Side-chain replacements in a minibinder against biotin carboxyl carrier protein

The starting design is a 78-residue helical minibinder whose second and third helices lie against the target, the biotin carboxyl carrier protein of acetyl-CoA carboxylase from Caldisericum exile. The interface is largely hydrophobic, with several salt bridges. Nothing has been assayed: all structures and binding effects are model predictions.

Target: MRNRDSISKEIKDIVDLAKENGILELNLEIGDLKLHLKFKEGEVLEENINKKPSLPANNIEQNATETKSNVFLVKSPLVGTFYRKPNPNAKPFVEVGDIVEKGQTLCIVETMKIMNEIIAERKGKITKILVEDGAMVEVETPLFEIEEIYED

Starting binder: QEEEEESSLEGFDFRELKEDIRFYIRQKRFYQRALKNGPSPNFSPESLRRLREQLELMFRRLQEGFRELIEALRRAAQ

Predicted structure:
């Protein structure tokens, strides 16, 4: 089965997917293969960053009183593959029971061959690791359960 | 041991580019939601900045993927 037609369909699928979602403007003339590619840029990423924070902007000085330990979830901000180690021969970034500091790397989520370090936003103790090494995660997938550590 | 198969376009991986586009779209939608909701105790302004930087890298990766496609098409046309 000779698939020159298959190639044309693959290209059309890719172009349609990208144009439909505003990623690029592409003028494709298949007869004589004249491609003009222009990526849309700046519009969605620039202005939306300046939107004010919506919620807990008031006073985030919170100590939820009377609740048991202040446990929170670290969720993936990215879709991709979850890795516990920086490379196959290294130790995991963290283990259950470890105390982590703000800014400490907890894991990597690989997206489109880009290694993205996920960091701890607050100091705490790792109480659970909720995803297996090498598993696929989606945006907002819980990765870690952490018990926040307060100091007097 | 390299892959020998002449994929339909000089070894260009259409599947990978399609997946990359879908990943970018999902990530972009999440970023837009995060901007709208703003910082929280578990998602700081620093994390928003990192997310934006990662989106920019993903976008550059897409540009490379499309450029590779165009180059493969040009070679096939010659």
């Amino acid at each position: 089965m000779r698939n020159r037609d298959s190639i044309s369909k693959e290209i059309k699928d890719i172009v349609d997917l990208a144009k439909e979602n505003g990623i690029l403007e592409l003028n494709l003339e298949i007869g004589d293969l004249k491609l003009h590619l222009k990526f849309k840029e700046g519009e969605v990423l620039e202005e939306n960053i300046n939107k004010k924070p919506s919620l807990p902007a008031n006073n985030i000085e919170q100590n939820a009183t009377e609740t048991k330990s202040n446990v929170f979830l670290v969720k993936s901000p990215l879709v991709g593959t979850f890795y516990r180690k920086p490379n196959p021969n290294a130790k995991p970034f963290v283990e259950v029971g470890d105390i982590v500091e703000k800014g400490q790397t907890l894991c990597i989520v690989e997206t489109m061959k880009i290694m993205n370090e996920i960091i701890a936003e607050r100091k705490g103790k790792i109480t659970k690791i909720l995803v297996e090494d090498g598993a696929m995660v989606e945006v907002e997938t819980p990765l870690f359960e952490i018990e926040e550590i307060y100091e007097d | 041991q390299e892959e020998e198969e002449e994929s339909s376009l000089e070894g260009f991986d259409f599947r990978e580019l399609k997946e990359d586009i879908r990943f970018y779209i999902r990530q972009k939608r999440f970023y837009q939601r995060a901007l709208k909701n703003g910082p929280s105790p578990n998602f700081s302004p620093e994390s928003l900045r990192r997310l934006r930087e990662q989106l920019e890298l993903m976008f550059r990766r897409l540009q490379e993927g499309f450029r590779e496609l165009i180059e493969a098409l040009r070679r096939a046309a010659q």

Each step modifies the best design so far and is judged against it. Replaced residues always belong to the binder.

1. Tyrosine 24 to leucine and glutamine 27 to asparagine alter helix 2, where Tyr24 meets target Ile23, and Gln27 meets target Leu78 and hydrogen-bonds to the Pro77 backbone. The pair is predicted to harm binding. No reliable pose emerges, and either shortened side chain could be responsible.

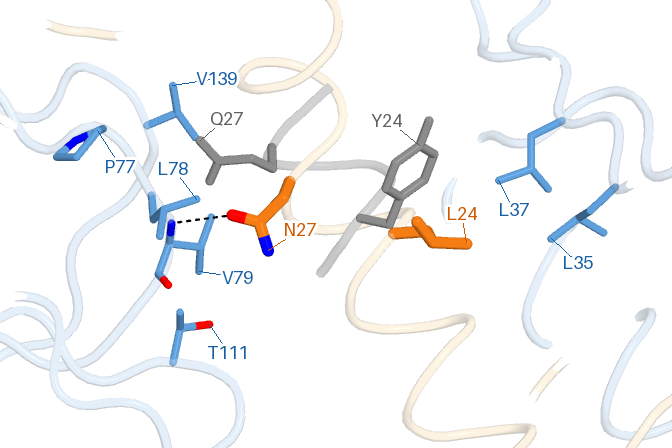
Glutamine 27 to asparagine and tyrosine 24 to leucine near target Pro77, Leu78 and Val79, with old side chains gray, new ones orange and target residues blue. Dashes in these pictures mark polar contacts in a single prediction; a bond that most other predictions lack is treated as absent in the text.

2. Phenylalanine 66 to leucine accompanies leucine 69 to valine in helix 3. Phe66 rests on target Ile14, Leu24 and Phe39, while Leu69 grazes target Ile11. The result is a looser predicted binder, uncertainly placed. Smaller side chains may underfill this hydrophobic patch.

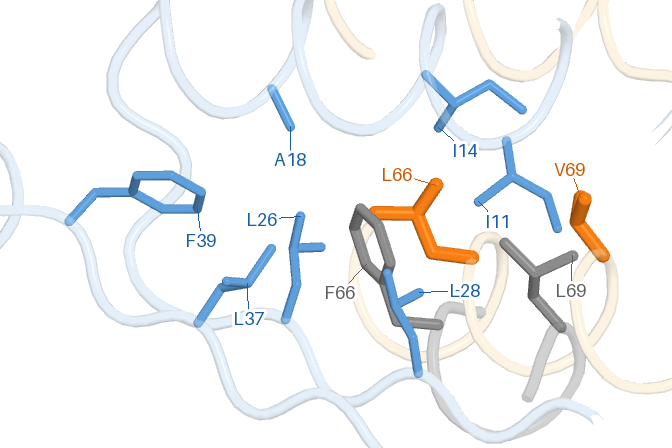
Phenylalanine 66 to leucine and leucine 69 to valine near target Ile11, Ile14 and Phe39.

3. Glutamine 32 to phenylalanine, methionine 58 to isoleucine and leucine 73 to tryptophan change residues touching, respectively, target Val44, Thr111 and Met112, and Ile11 and Leu35. The modelled variant engages the target less strongly. Its position is unresolved, leaving the cause open.

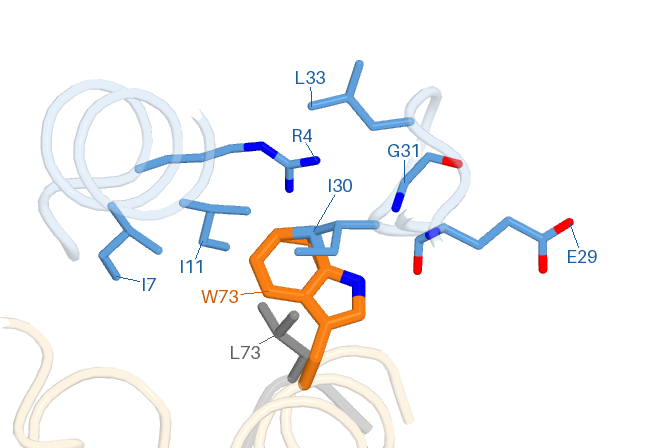
Leucine 73 to tryptophan near target Ile7, Ile11 and Leu33.

4. Phenylalanine 23 to tyrosine joins methionine 58 to lysine. Both original residues contact target Thr111 and Met112, and Phe23 also reaches Val79 and Met136. By prediction, this variant may well bind less tightly. No dependable pose results; burying a hydroxyl or a charge here could be costly.

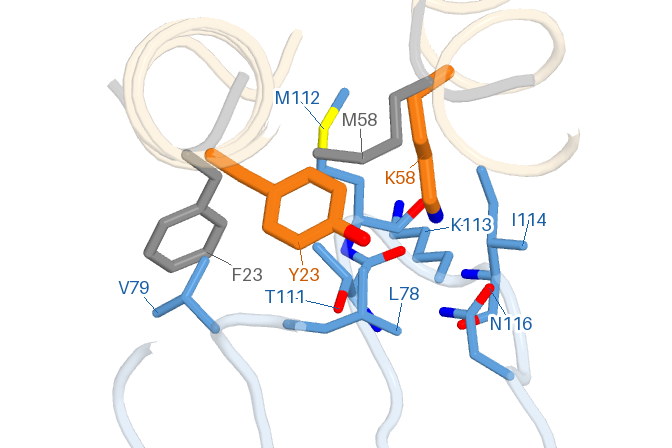
Phenylalanine 23 to tyrosine and methionine 58 to lysine, overlaid on the earlier pose near target Val79, Thr111 and Met112.

5. Aspartate 20 to glutamate and leucine 62 to glutamate both affect neighbors of target Met112, with Leu62 also touching Ile23. The computed consequence is a loss in binding. The arrangement is uncertain, plausibly because a carboxylate at 62 suits these greasy partners poorly.

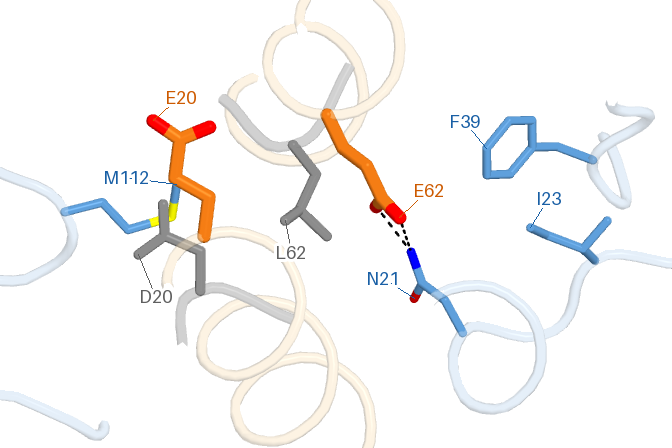
Leucine 62 to glutamate and aspartate 20 to glutamate near target Ile23 and Met112.

6. Phenylalanine 30 to leucine removes a ring lying on target Pro77, Val139 and Glu140, and arginine 52 to leucine changes a residue skimming target Leu45. Predicted binding worsens, and the model cannot settle on a placement. Lost aromatic packing is one possible cause.

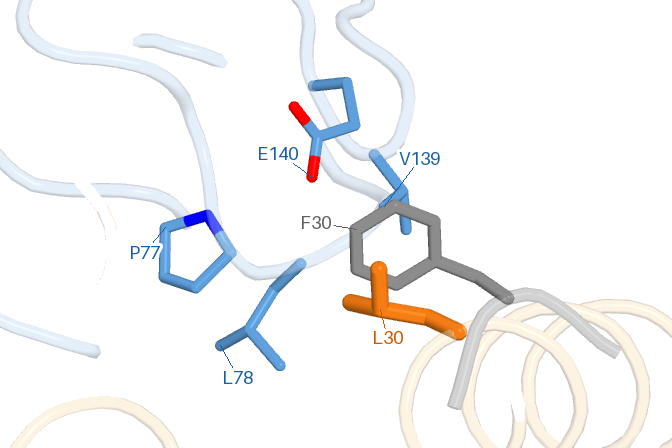
Phenylalanine 30 to leucine near target Pro77, Val139 and Glu140.

7. Glutamine 27 to valine removes the amide bonded to the target's Pro77 backbone, while leucine 57 to tryptophan enlarges a residue against target Ile114. The combination is computed to be harmful, with no trustworthy pose. Valine's inability to make side-chain hydrogen bonds, or tryptophan's bulk, may contribute.

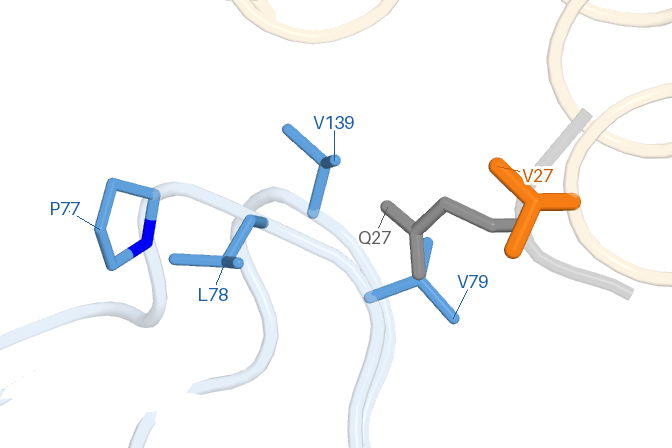
Glutamine 27 to valine near target Pro77, Leu78 and Val79.

8. Aspartate 20 to serine and glutamine 63 to methionine change residues beside target Met112 and Phe39, respectively. The resulting binder is predicted to be looser. With its docking in doubt, contacts offer no explanation.

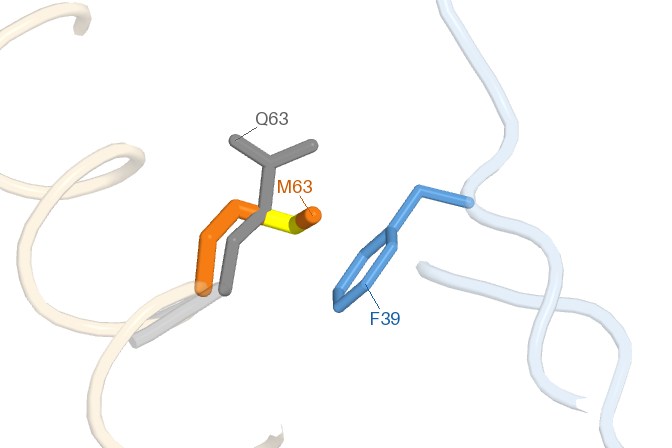
Glutamine 63 to methionine, overlaid on the earlier pose beside target Phe39.

9. Aspartate 20 to asparagine neutralizes the residue against target Met112, and leucine 51 to valine shortens one that brushes target Pro77 and Leu78. The variant engages the target more strongly in the model, and both replacements are carried forward. Asn20 keeps Met112 and Val51 settles onto Pro77, although binder Leu62 loses target Ile23. A neutral amide may suit methionine better, or valine may fit more snugly.

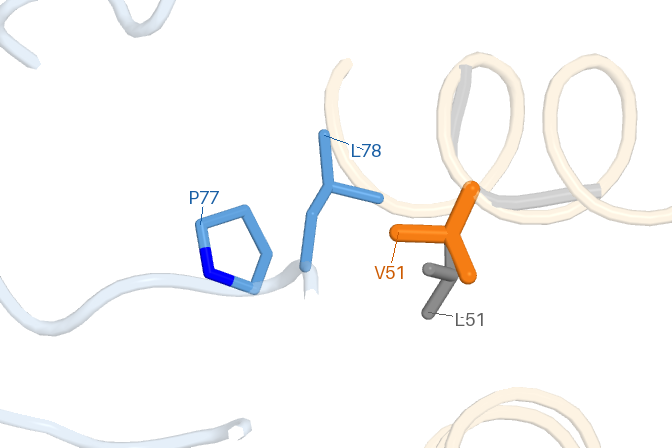
Leucine 51 to valine beside target Pro77 and Leu78.

10. Serine 47 to aspartate comes with leucine 55 to methionine. Ser47 hydrogen-bonds to target Glu121, and Leu55 only just reaches target Leu45. The prediction is that this variant may well bind far less tightly. No credible pose is found; repulsion between Asp47 and the target glutamate is a likely contributor.

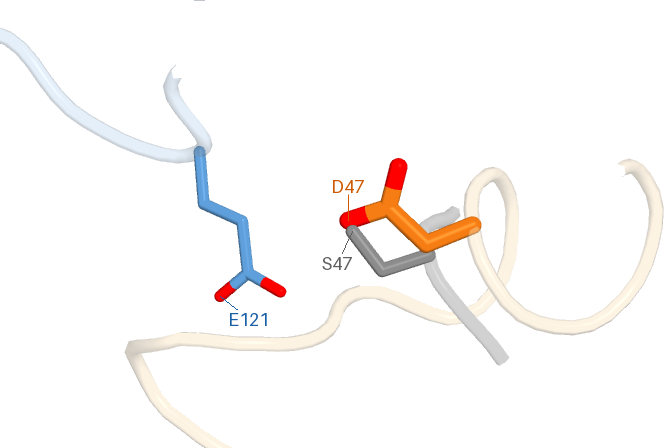
Serine 47 to aspartate beside target Glu121.

11. Glutamine 54 to methionine accompanies methionine 58 to glutamine. Gln54 contacts target Leu78 and Ile114 and hydrogen-bonds to Asn116; Met58 contacts target Thr111 and Met112. The exchange brings a loss in predicted binding. Met54 retains the packing but not the hydrogen bond, which may matter, and Gln58 keeps only Met112.

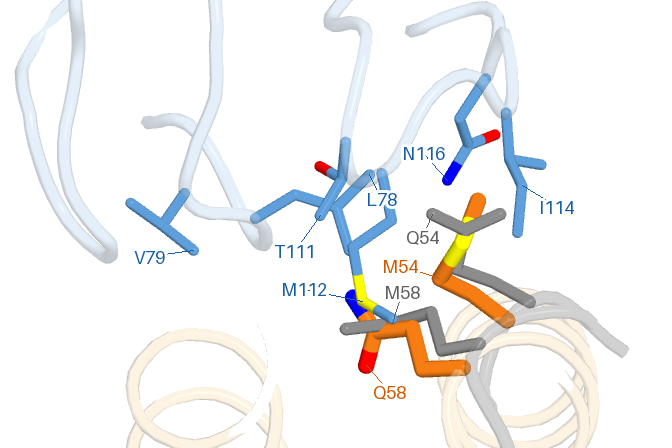
Glutamine 54 to methionine and methionine 58 to glutamine near target Met112, Ile114 and Asn116.

12. Serine 8 to threonine changes a helix 1 residue with no lasting target contact, while arginine 26 to alanine removes a salt bridge to target Glu138. Predicted binding roughly holds, and neither replacement is kept. Thr8 remains unengaged and Ala26 grazes target Val139. The bridge may be dispensable, or offset by a new hydrogen bond from binder Arg50 to the target's Glu117 backbone.

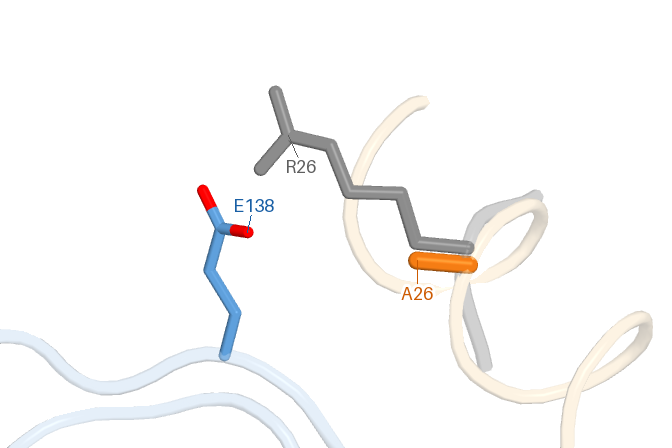
Arginine 26 to alanine beside target Glu138.

13. Glutamine 27 to asparagine and methionine 58 to glutamine return, with arginine 61 to alanine. Gln27 here bonds to the target backbone at Pro77 and Val79, Met58 meets target Thr111 and Met112, and Arg61 lies on target Met112 and Ile114, bonding to the former's backbone. The set is predicted to benefit binding and is carried forward.

Asn27 keeps the Val79 bond, Ala61 scarcely reaches Met112, and Gln58 contacts Thr111, Met112 and now Ile114, perhaps using space the arginine vacates. No single replacement earns the credit, but the losses in steps 1 and 11 may reflect the accompanying replacements or different surroundings.

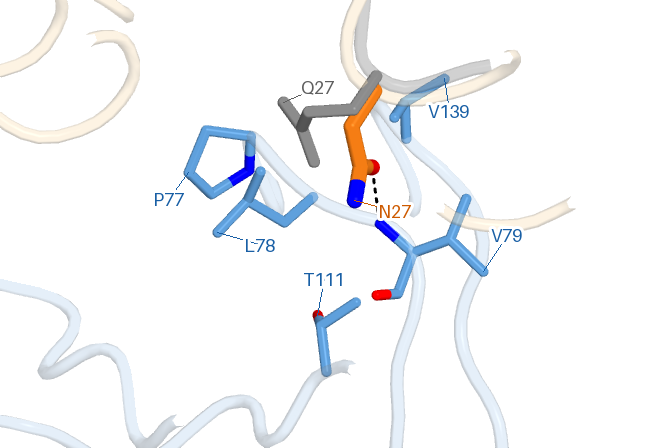
Glutamine 27 to asparagine near target Pro77, Leu78 and Val79.

14. Phenylalanine 14 to valine, leucine 17 to isoleucine and leucine 57 to alanine are combined. Phe14 covers target Glu10, Ile11 and Ile14, Leu17 touches target Ile14, and Leu57 touches target Ile114. The outcome is a far looser predicted binder. Ile17 and Ala57 keep their partners, but Val14 retains only Glu10, suggesting that uncovering the target's isoleucines is costly.

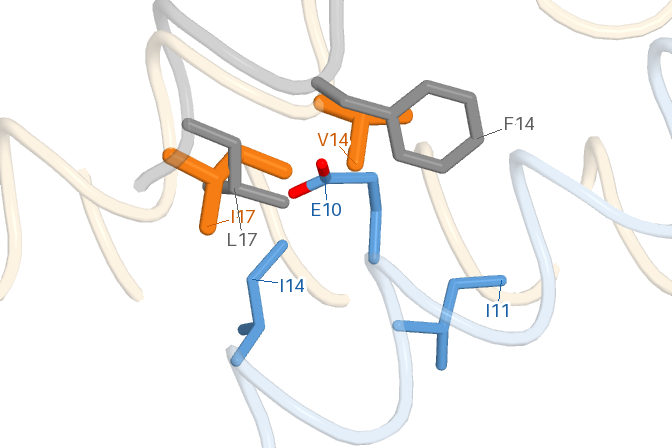
Phenylalanine 14 to valine and leucine 17 to isoleucine near target Glu10, Ile11 and Ile14.

15. Serine 7 to leucine changes a residue without a steady partner, and asparagine 42 to glutamine lengthens a loop residue skirting target Leu73, Lys75 and Glu121. Modelled engagement is weaker. Leu7 brushes target Ile7 and Gln42 leans on target Lys75, contacts that do not explain the decline.

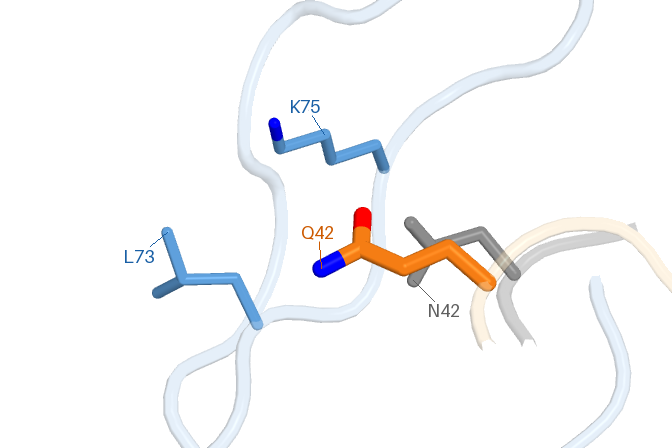
Asparagine 42 to glutamine near target Leu73 and Lys75.

16. Lysine 28 to leucine, valine 51 to isoleucine and leucine 73 to threonine alter residues on target Val44, Pro77 and Ile11, respectively. As computed, the variant may well bind less tightly. Leu28 shifts to target Leu45, Ile51 keeps Pro77, and Thr73 trades Ile11 for target Leu33. Small, polar threonine may cover this hydrophobic surface poorly.

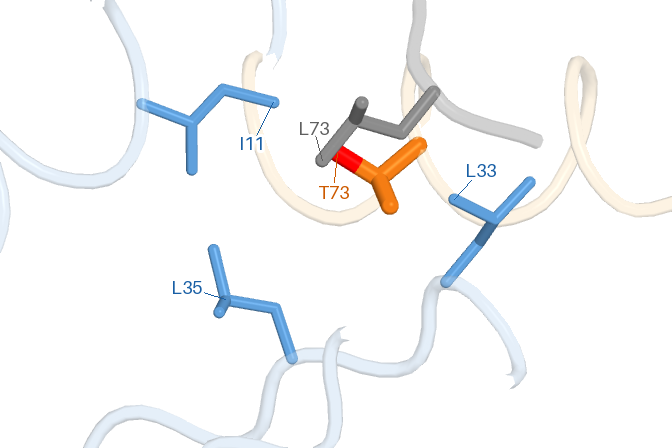
Leucine 73 to threonine near target Ile11, Leu33 and Leu35.

17. Lysine 28 to arginine changes the residue against target Val44, and proline 45 to alanine changes one without stable target contact, early in helix 3. The predicted consequence is a gain, and both are kept. Arg28 retains Val44 and hydrogen-bonds to the target's Asn21 backbone. Ala45 stays clear, but nearby binder residues gain hydrogen bonds: Asn42 to target Arg122, and Ser44 and Ser47 to target Glu121. These may outweigh losses that include the salt bridge from binder Glu16 to target Lys113.

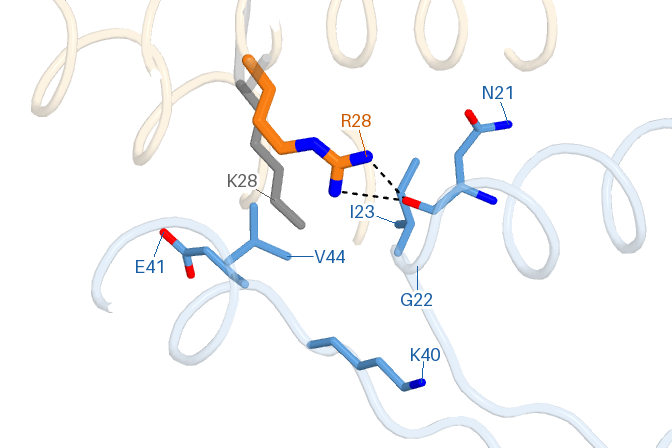
Lysine 28 to arginine near target Asn21 and Val44.

The best design overall combines the replacements from steps 9, 13 and 17. Its interface is confidently modelled, and it is predicted to bind far better than the start.

Final binder: QEEEEESSLEGFDFRELKENIRFYIRNRRFYQRALKNGPSPNFSAESLRRVREQLELQFRALQEGFRELIEALRRAAQ

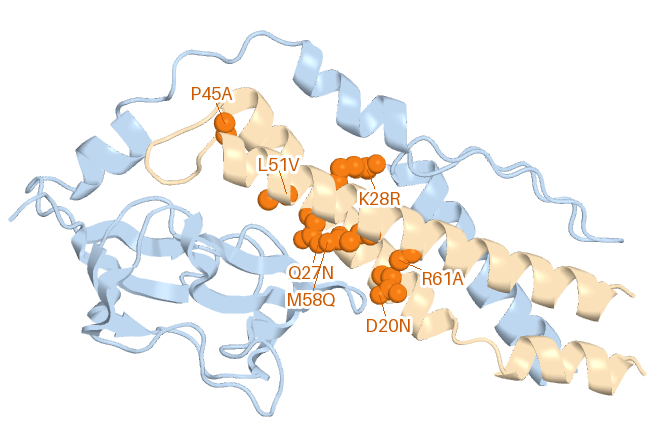
The final complex, with the target pale blue, the binder pale orange and side chains differing from the start as orange spheres.

Although grouped replacements leave individual roles uncertain, the predictions favor large hydrophobic side chains over the target's nonpolar patches: binder Phe14, Phe66 and Leu73 around target Ile11, Ile14 and Phe39, and binder Phe23, Phe30 and Leu62 around target Pro77, Val79 and Met112. Compact Val51 fits beside target Pro77.

They also favor neutral amides at binder positions 20, 27, 54 and 58, along the target's Leu78, Val79 and Thr111 to Asn116, with a small residue at binder position 61. Binder Arg28 supplies a hydrogen bond to the target backbone, and binder Ser44 and Ser47 complement target Glu121. The changes to avoid, on these predictions, are shrinking the aromatic residues, introducing charge against target Met112 and placing an acid opposite target Glu121.